This post follows a minibinder, a 66-residue protein built mostly from two helices, as mutations are tried against PasA from Oceanospirillaceae. The target chain may be one domain of the full protein.

Target sequence: MSQWLGFTNQKLYQARLLLDKSTQEEGPTALNDALEQGGLYLLYDAYVSYLNEVATVAHCPTPVESLDTLLTNTPLVTGEMTELRVLFDDSYSWLTAMLRAISDQAQPGSSSPSVMPVKPRGNLIAASSEPTSNARQWWQSLSDLIDSQRENRQES

Starting design: ESFLERQLRGHRRILRRLRRRLRRLIRSGSGSPSSRRQIREARAQIRYVRERFRRVMALLEAEANQ

Both binder helices lie against one patch of the target, made of a helix and the loops at its two ends. From helix 1, F3 packs on the target's L76, H11 packs on T78 and T82 and hydrogen-bonds to T82, I14 covers G79, T82 and E83, and R17 forms a salt bridge with E83. From helix 2, Y48 lies on R85 and V86, while V49 meets T82.

Every structure and every effect on binding described here is computed, not measured. Each round mutates the best design so far, the incumbent, and a mutation is carried forward only if the result is predicted to bind better.

## Round 1: Q7E and R37T

What happens when Q7 on helix 1 becomes acidic and R37 on helix 2 becomes a small polar residue? Q7 packs on the target's T78 and its side chain hydrogen-bonds to the backbone of G79. R37 has no steady contact with the target.

The pair is expected to help, and becomes the incumbent. E7 keeps both of Q7's contacts, although it now sits near the target's E80, a like charge. T37 packs on Y92, as does the binder's S34, and E41 gains contact with S91. The new contacts on helix 2 may contribute, but the two mutations can't be separated.

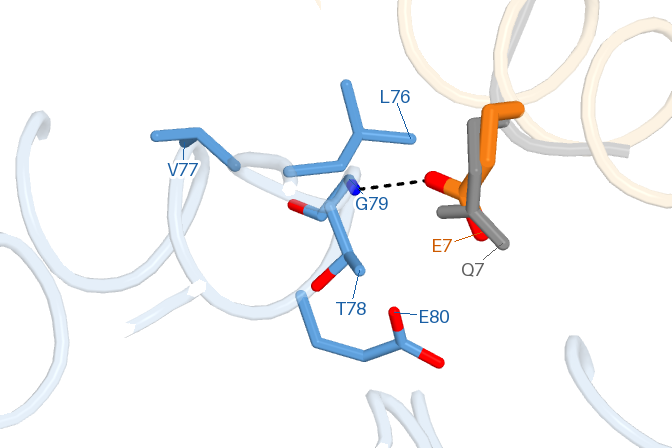
Q7E in close-up, with the old side chain in gray, the new one in orange and the target's L76, V77, T78, G79 and E80 in blue. Each close-up shows one of several predicted models, with close polar atoms joined by dashes; some don't hold up in repeat predictions, and the text doesn't count them.

## Round 2: F3M, I14T and L18I

Can three greasy residues on helix 1 be exchanged? F3 packs on the target's L76, I14 on G79, T82 and E83, and L18 on V86.

Together the mutations are expected to hurt badly, so the incumbent stays. The model can no longer place the binder with confidence, which leaves no new contacts to read. I14T swaps a greasy side chain for a more polar one, a plausible weakness, but the blame can't be divided among the three.

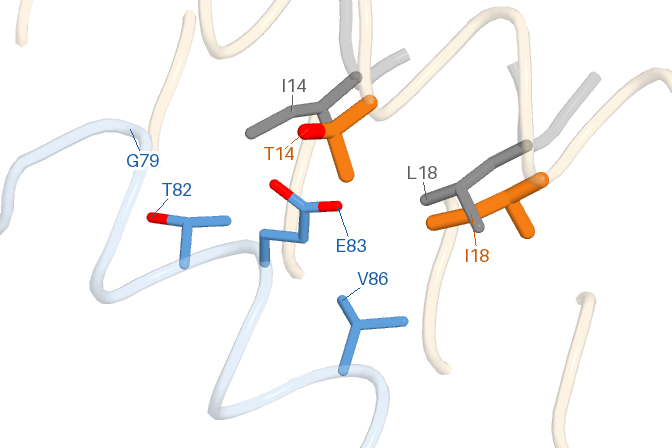
Close-up of I14T and L18I, with the target's G79, T82, E83 and V86.

## Round 3: G10F

What does a large aromatic side chain do at position 10 of helix 1? G10 has no side chain to offer and no steady contact with the target.

This single mutation is expected to help a great deal, and G10F joins the incumbent. F10 packs on the target's G79, E80 and E83. The likely reason is size: phenylalanine covers a surface that glycine leaves bare.

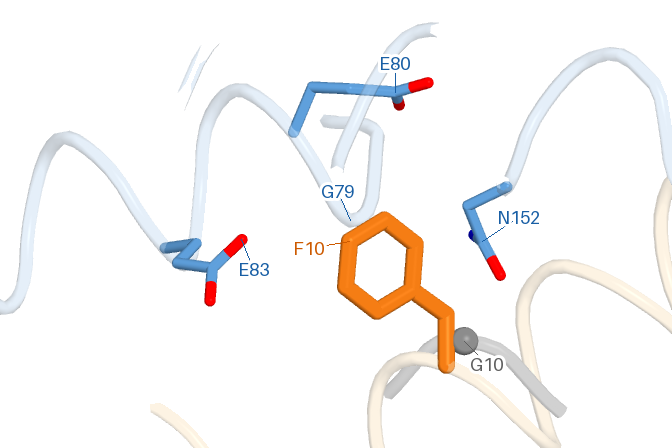
Close-up of G10F, with the target's G79, E80, E83 and N152.

## Round 4: E7N

Does position 7 need its negative charge? E7 packs on T78 and hydrogen-bonds to the backbone of G79, with the target's acidic E80 close by.

Asparagine is expected to hurt, so E7 stays. Yet N7 keeps the packing and the hydrogen bond, and it removes the like charge near E80. Elsewhere, F3 gains T78 and L59 gains L76, while S34 loses Y92. These contacts don't explain the preference for glutamate.

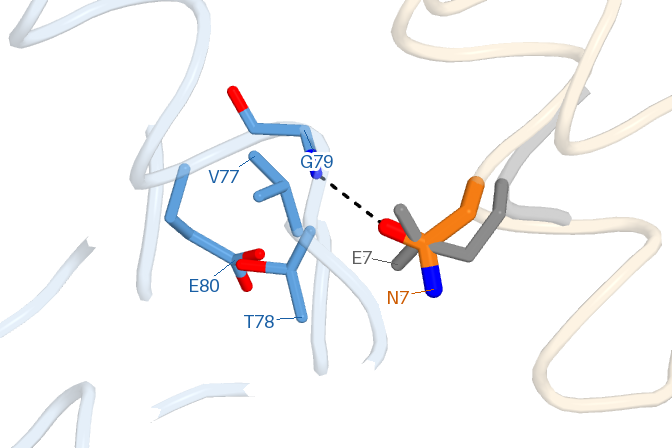
Close-up of E7N, with the target's V77, T78, G79 and E80.

## Round 5: F53Y

Does an added hydroxyl matter at position 53 of helix 2? F53 has no steady contact with the target.

The mutation is expected to change almost nothing, and the incumbent stands. Y53 doesn't reach the target either, which probably accounts for the flat result.

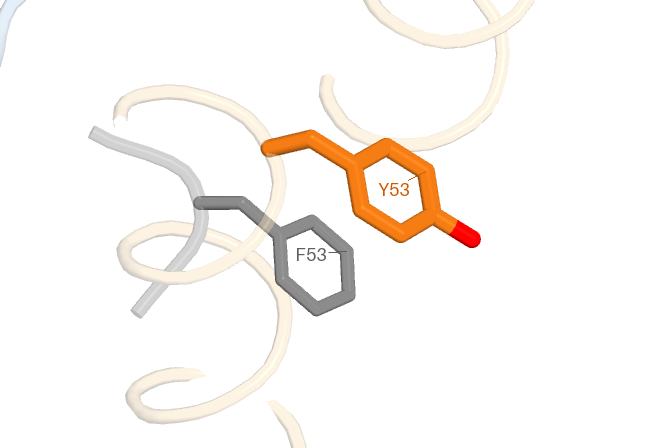
Close-up of F53Y, with no target residue close enough to be drawn.

## Round 6: E7N and R47A

Does E7N fare differently alongside a change on helix 2? E7 has the contacts described above, and R47 has none that are steady.

The pair is expected to hurt, and neither mutation is kept. N7 again holds T78 and the backbone of G79, and A47 touches nothing on the target. F3, F10 and Y48 pick up contacts with T78, Q149 and T82, but S34 loses Y92, E41 loses its packing on S91, and Q45 loses a hydrogen bond to the backbone of V86. Those losses may matter. The result agrees with E7N alone, while R47A remains unjudged.

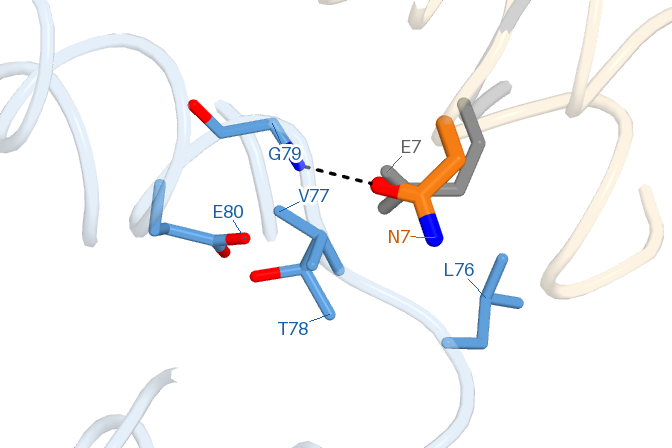
Close-up of E7N in the pair with R47A, with the target's L76, V77, T78, G79 and E80.

## Round 7: A42T, A44S and N65A

How much do small swaps matter at three helix 2 positions with no steady target contact? Two alanines become polar, and one asparagine becomes alanine.

The trio is expected to leave binding about where it was, so the incumbent is unchanged. None of the new residues reaches the target, which fits the lack of effect.

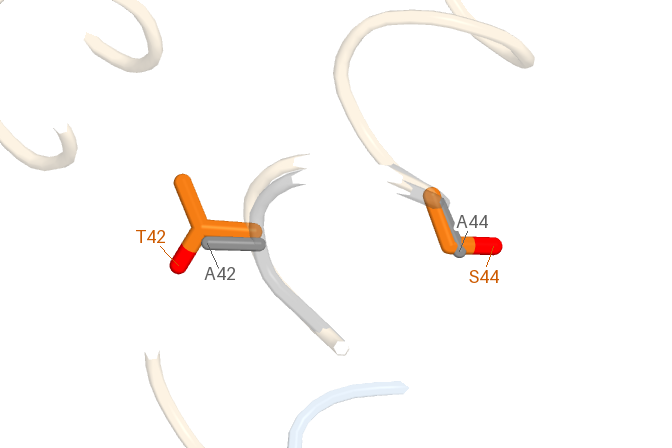
Close-up of A42T and A44S, with no target residue close enough to be drawn.

## Round 8: H11Q and R54A

Can glutamine stand in for H11, which packs on T78 and T82 and hydrogen-bonds to T82? R54, changed at the same time, has no steady target contact.

The expected effect is close to nil, and the incumbent holds. Q11 gives up T78 but keeps its packing and hydrogen bond at T82, and adds a hydrogen bond to the backbone of V77. Both side chains can hydrogen-bond, which may be why the swap is tolerated.

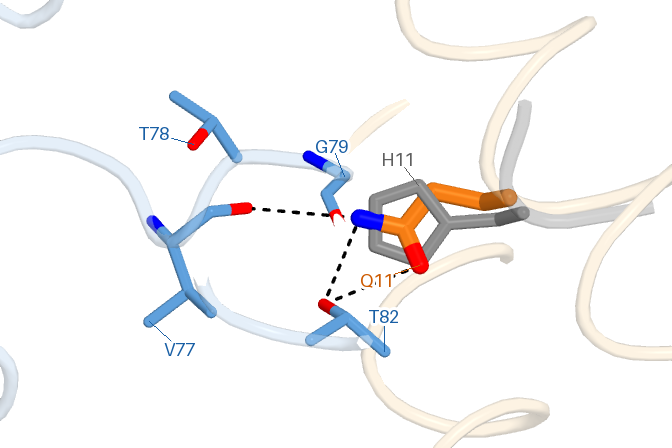
Close-up of H11Q, with the target's V77, T78, G79 and T82.

## Round 9: V49T, R55Q and V56A

Does position 49 of helix 2 have to be greasy? V49 packs on the target's T82. In the incumbent, R55 and V56 have no steady contact.

No real difference is expected, and the three mutations are set aside. T49 still packs on T82, and Y48 now touches T82 too. Threonine is close to valine in size, which probably lets it fill the same place.

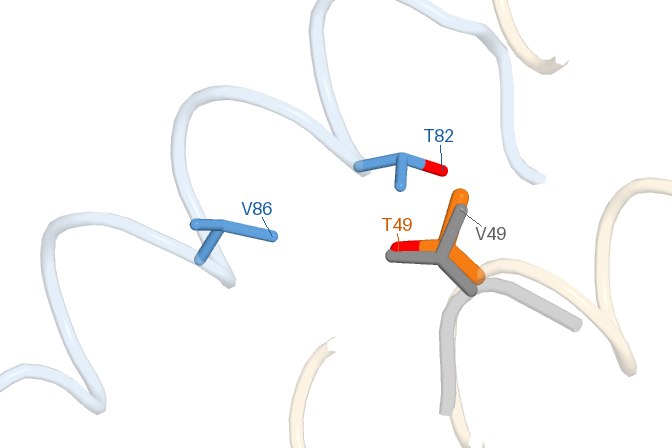
Close-up of V49T, with the target's T82 and V86.

## Round 10: F10I

Is any greasy residue enough at position 10? F10 packs on the target's G79, E80 and E83.

Isoleucine is expected to hurt, so F10 remains. I10 reaches only G79, and H11 loses its packing on T78. The smaller side chain, with no aromatic ring, probably covers too little.

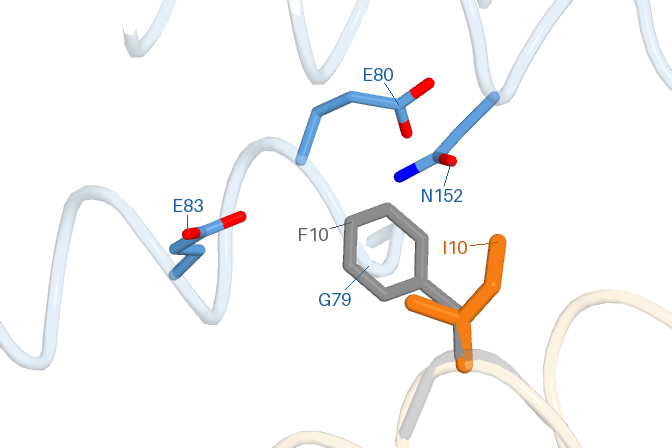
Close-up of F10I, with the target's G79, E80, E83 and N152.

## Round 11: Y48F

What does the hydroxyl of Y48 contribute? On helix 2, Y48 packs on the target's R85.

Removing it is expected to hurt badly, and the incumbent keeps its tyrosine. Yet F48 packs on R85 just as Y48 does, so the contacts offer no explanation.

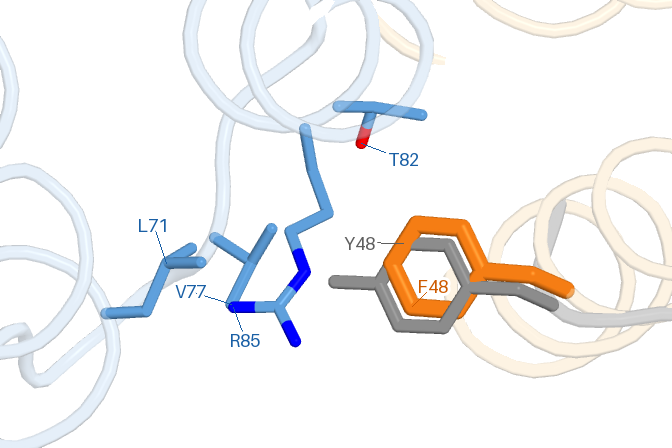
Close-up of Y48F, with the target's L71, V77, T82 and R85.

## Round 12: E7R, I14L and Y48L

What if three contact positions change together? E7 holds T78 and the backbone of G79, I14 packs on G79, T82 and E83, and Y48 packs on R85.

The combination is expected to hurt severely, and none of it is kept. No trustworthy placement on the target emerges. Y48L removes an aromatic ring, which may be part of the trouble, but no single mutation can be blamed.

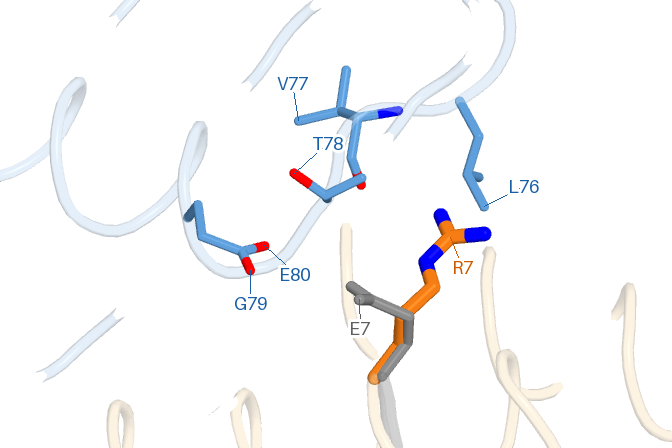
Close-up of E7R, laid onto the earlier design's pose, with the target's L76, V77, T78, G79 and E80.

## Round 13: Y48F, V49T and R52N

Does Y48F behave differently when its neighbors change too? Y48 packs on R85, V49 on T82 and R52 on V77.

This set is expected to help, and all three mutations enter the incumbent. F48 now packs on T82 as well as R85, T49 stays on T82, and N52 keeps V77 while gaining a hydrogen bond to T82. E41 also packs on D90, and L59 on L76. The fuller contact around T82 may explain the gain. Since Y48F alone is predicted to be harmful, its effect seems to depend on its neighbors.

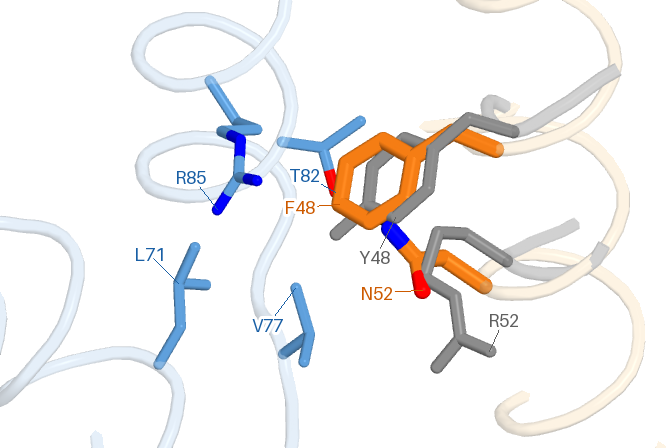
Close-up of Y48F and R52N, with the target's L71, V77, T82 and R85.

## Round 14: F3R and R13S

Are these two helix 1 contacts essential? F3 packs on the target's L76, and R13 hydrogen-bonds to N152.

Little change is expected either way, so the incumbent keeps F3 and R13. R3 only grazes V57, A58, H59 and T78, S13 has no steady contact, and L59 loses L76. Perhaps these contacts carry little weight, though two opposing effects could also cancel.

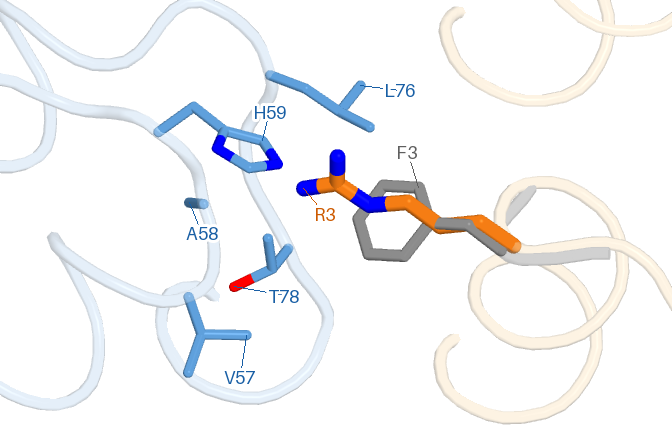
Close-up of F3R, with the target's V57, A58, H59, L76 and T78.

## Round 15: E41A and F48Y

What happens if E41 is cut back to alanine while F48 returns to tyrosine? E41 packs on D90 and S91 and hydrogen-bonds to both the side chain and the backbone of S91, despite the like charge of D90. F48 packs on T82 and R85.

The pair is expected to hurt, and the incumbent stands. A41 touches nothing, while Y48 keeps both of F48's contacts. R9 gains a salt bridge with E155, but F10 loses E83. The lost hydrogen bonds at S91 are a likely cause, though F48Y may share the blame.

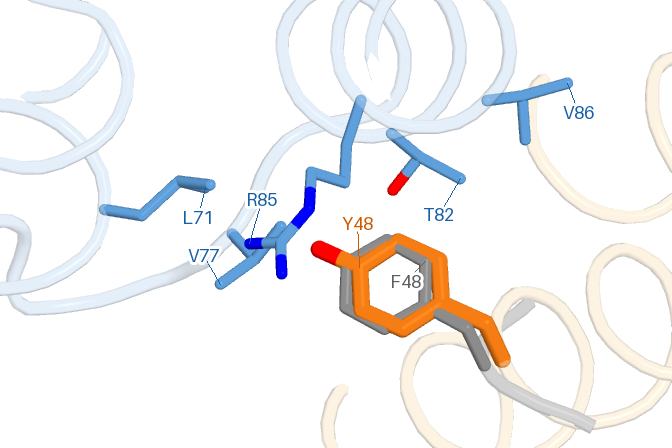
Close-up of F48Y, with the target's L71, V77, T82, R85 and V86.

## Round 16: I14Y and Q45K

Can position 14 take a bulky aromatic, and position 45 a positive charge? I14 packs on G79, T82 and E83. Q45 packs on V86 and hydrogen-bonds to its backbone.

Together they are expected to hurt badly, and the incumbent is untouched. The binder's placement is no longer reliable. Tyrosine may simply be too large for isoleucine's place, but Q45K could be just as responsible.

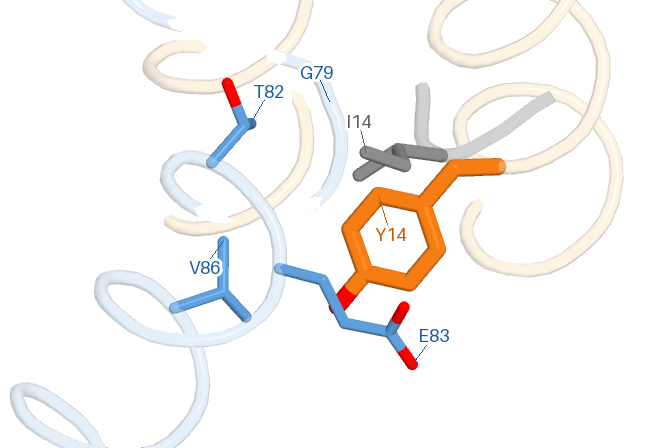
Close-up of I14Y, with the target's G79, T82, E83 and V86.

## The design that remains

The best design overall is the one set in round 13. It carries Q7E, G10F, R37T, Y48F, V49T and R52N, and is predicted to bind far better than the start.

Final design: ESFLERELRFHRRILRRLRRRLRRLIRSGSGSPSSRTQIREARAQIRFTRENFRRVMALLEAEANQ

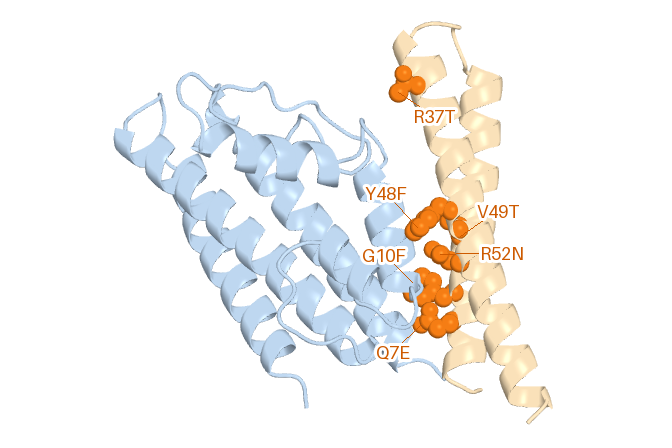
The whole final complex, with the target in pale blue, the binder in pale orange and the side chains that differ from the start as orange spheres.

## What this target wants from a binder

The predictions favor a greasy, aromatic face on helix 1. Position 10 gives the clearest lesson: phenylalanine beats both glycine and isoleucine, each in a single swap. Isoleucine at 14 looks worth keeping, since threonine, leucine and tyrosine all appear in sets that fail badly, though never alone. Position 7 favors glutamate over asparagine, for reasons the contacts don't show.

On helix 2, position 48 suits an aromatic, but the choice depends on its neighbors: phenylalanine is favored alongside T49 and N52, and disfavored without them. Position 49 accepts valine or threonine. Hydrogen-bonding side chains look useful at 41, facing S91, and at 45, facing the backbone of V86, though both were tested only in pairs. R17 and R21, which form salt bridges with the target's E83 and D90, were never varied.

There is freedom elsewhere. Position 11 accepts histidine or glutamine, and positions 42, 44, 53, 54, 55, 56 and 65 tolerate the changes tried. What the predictions warn against is shrinking F10, or altering several contact residues at once without testing them singly.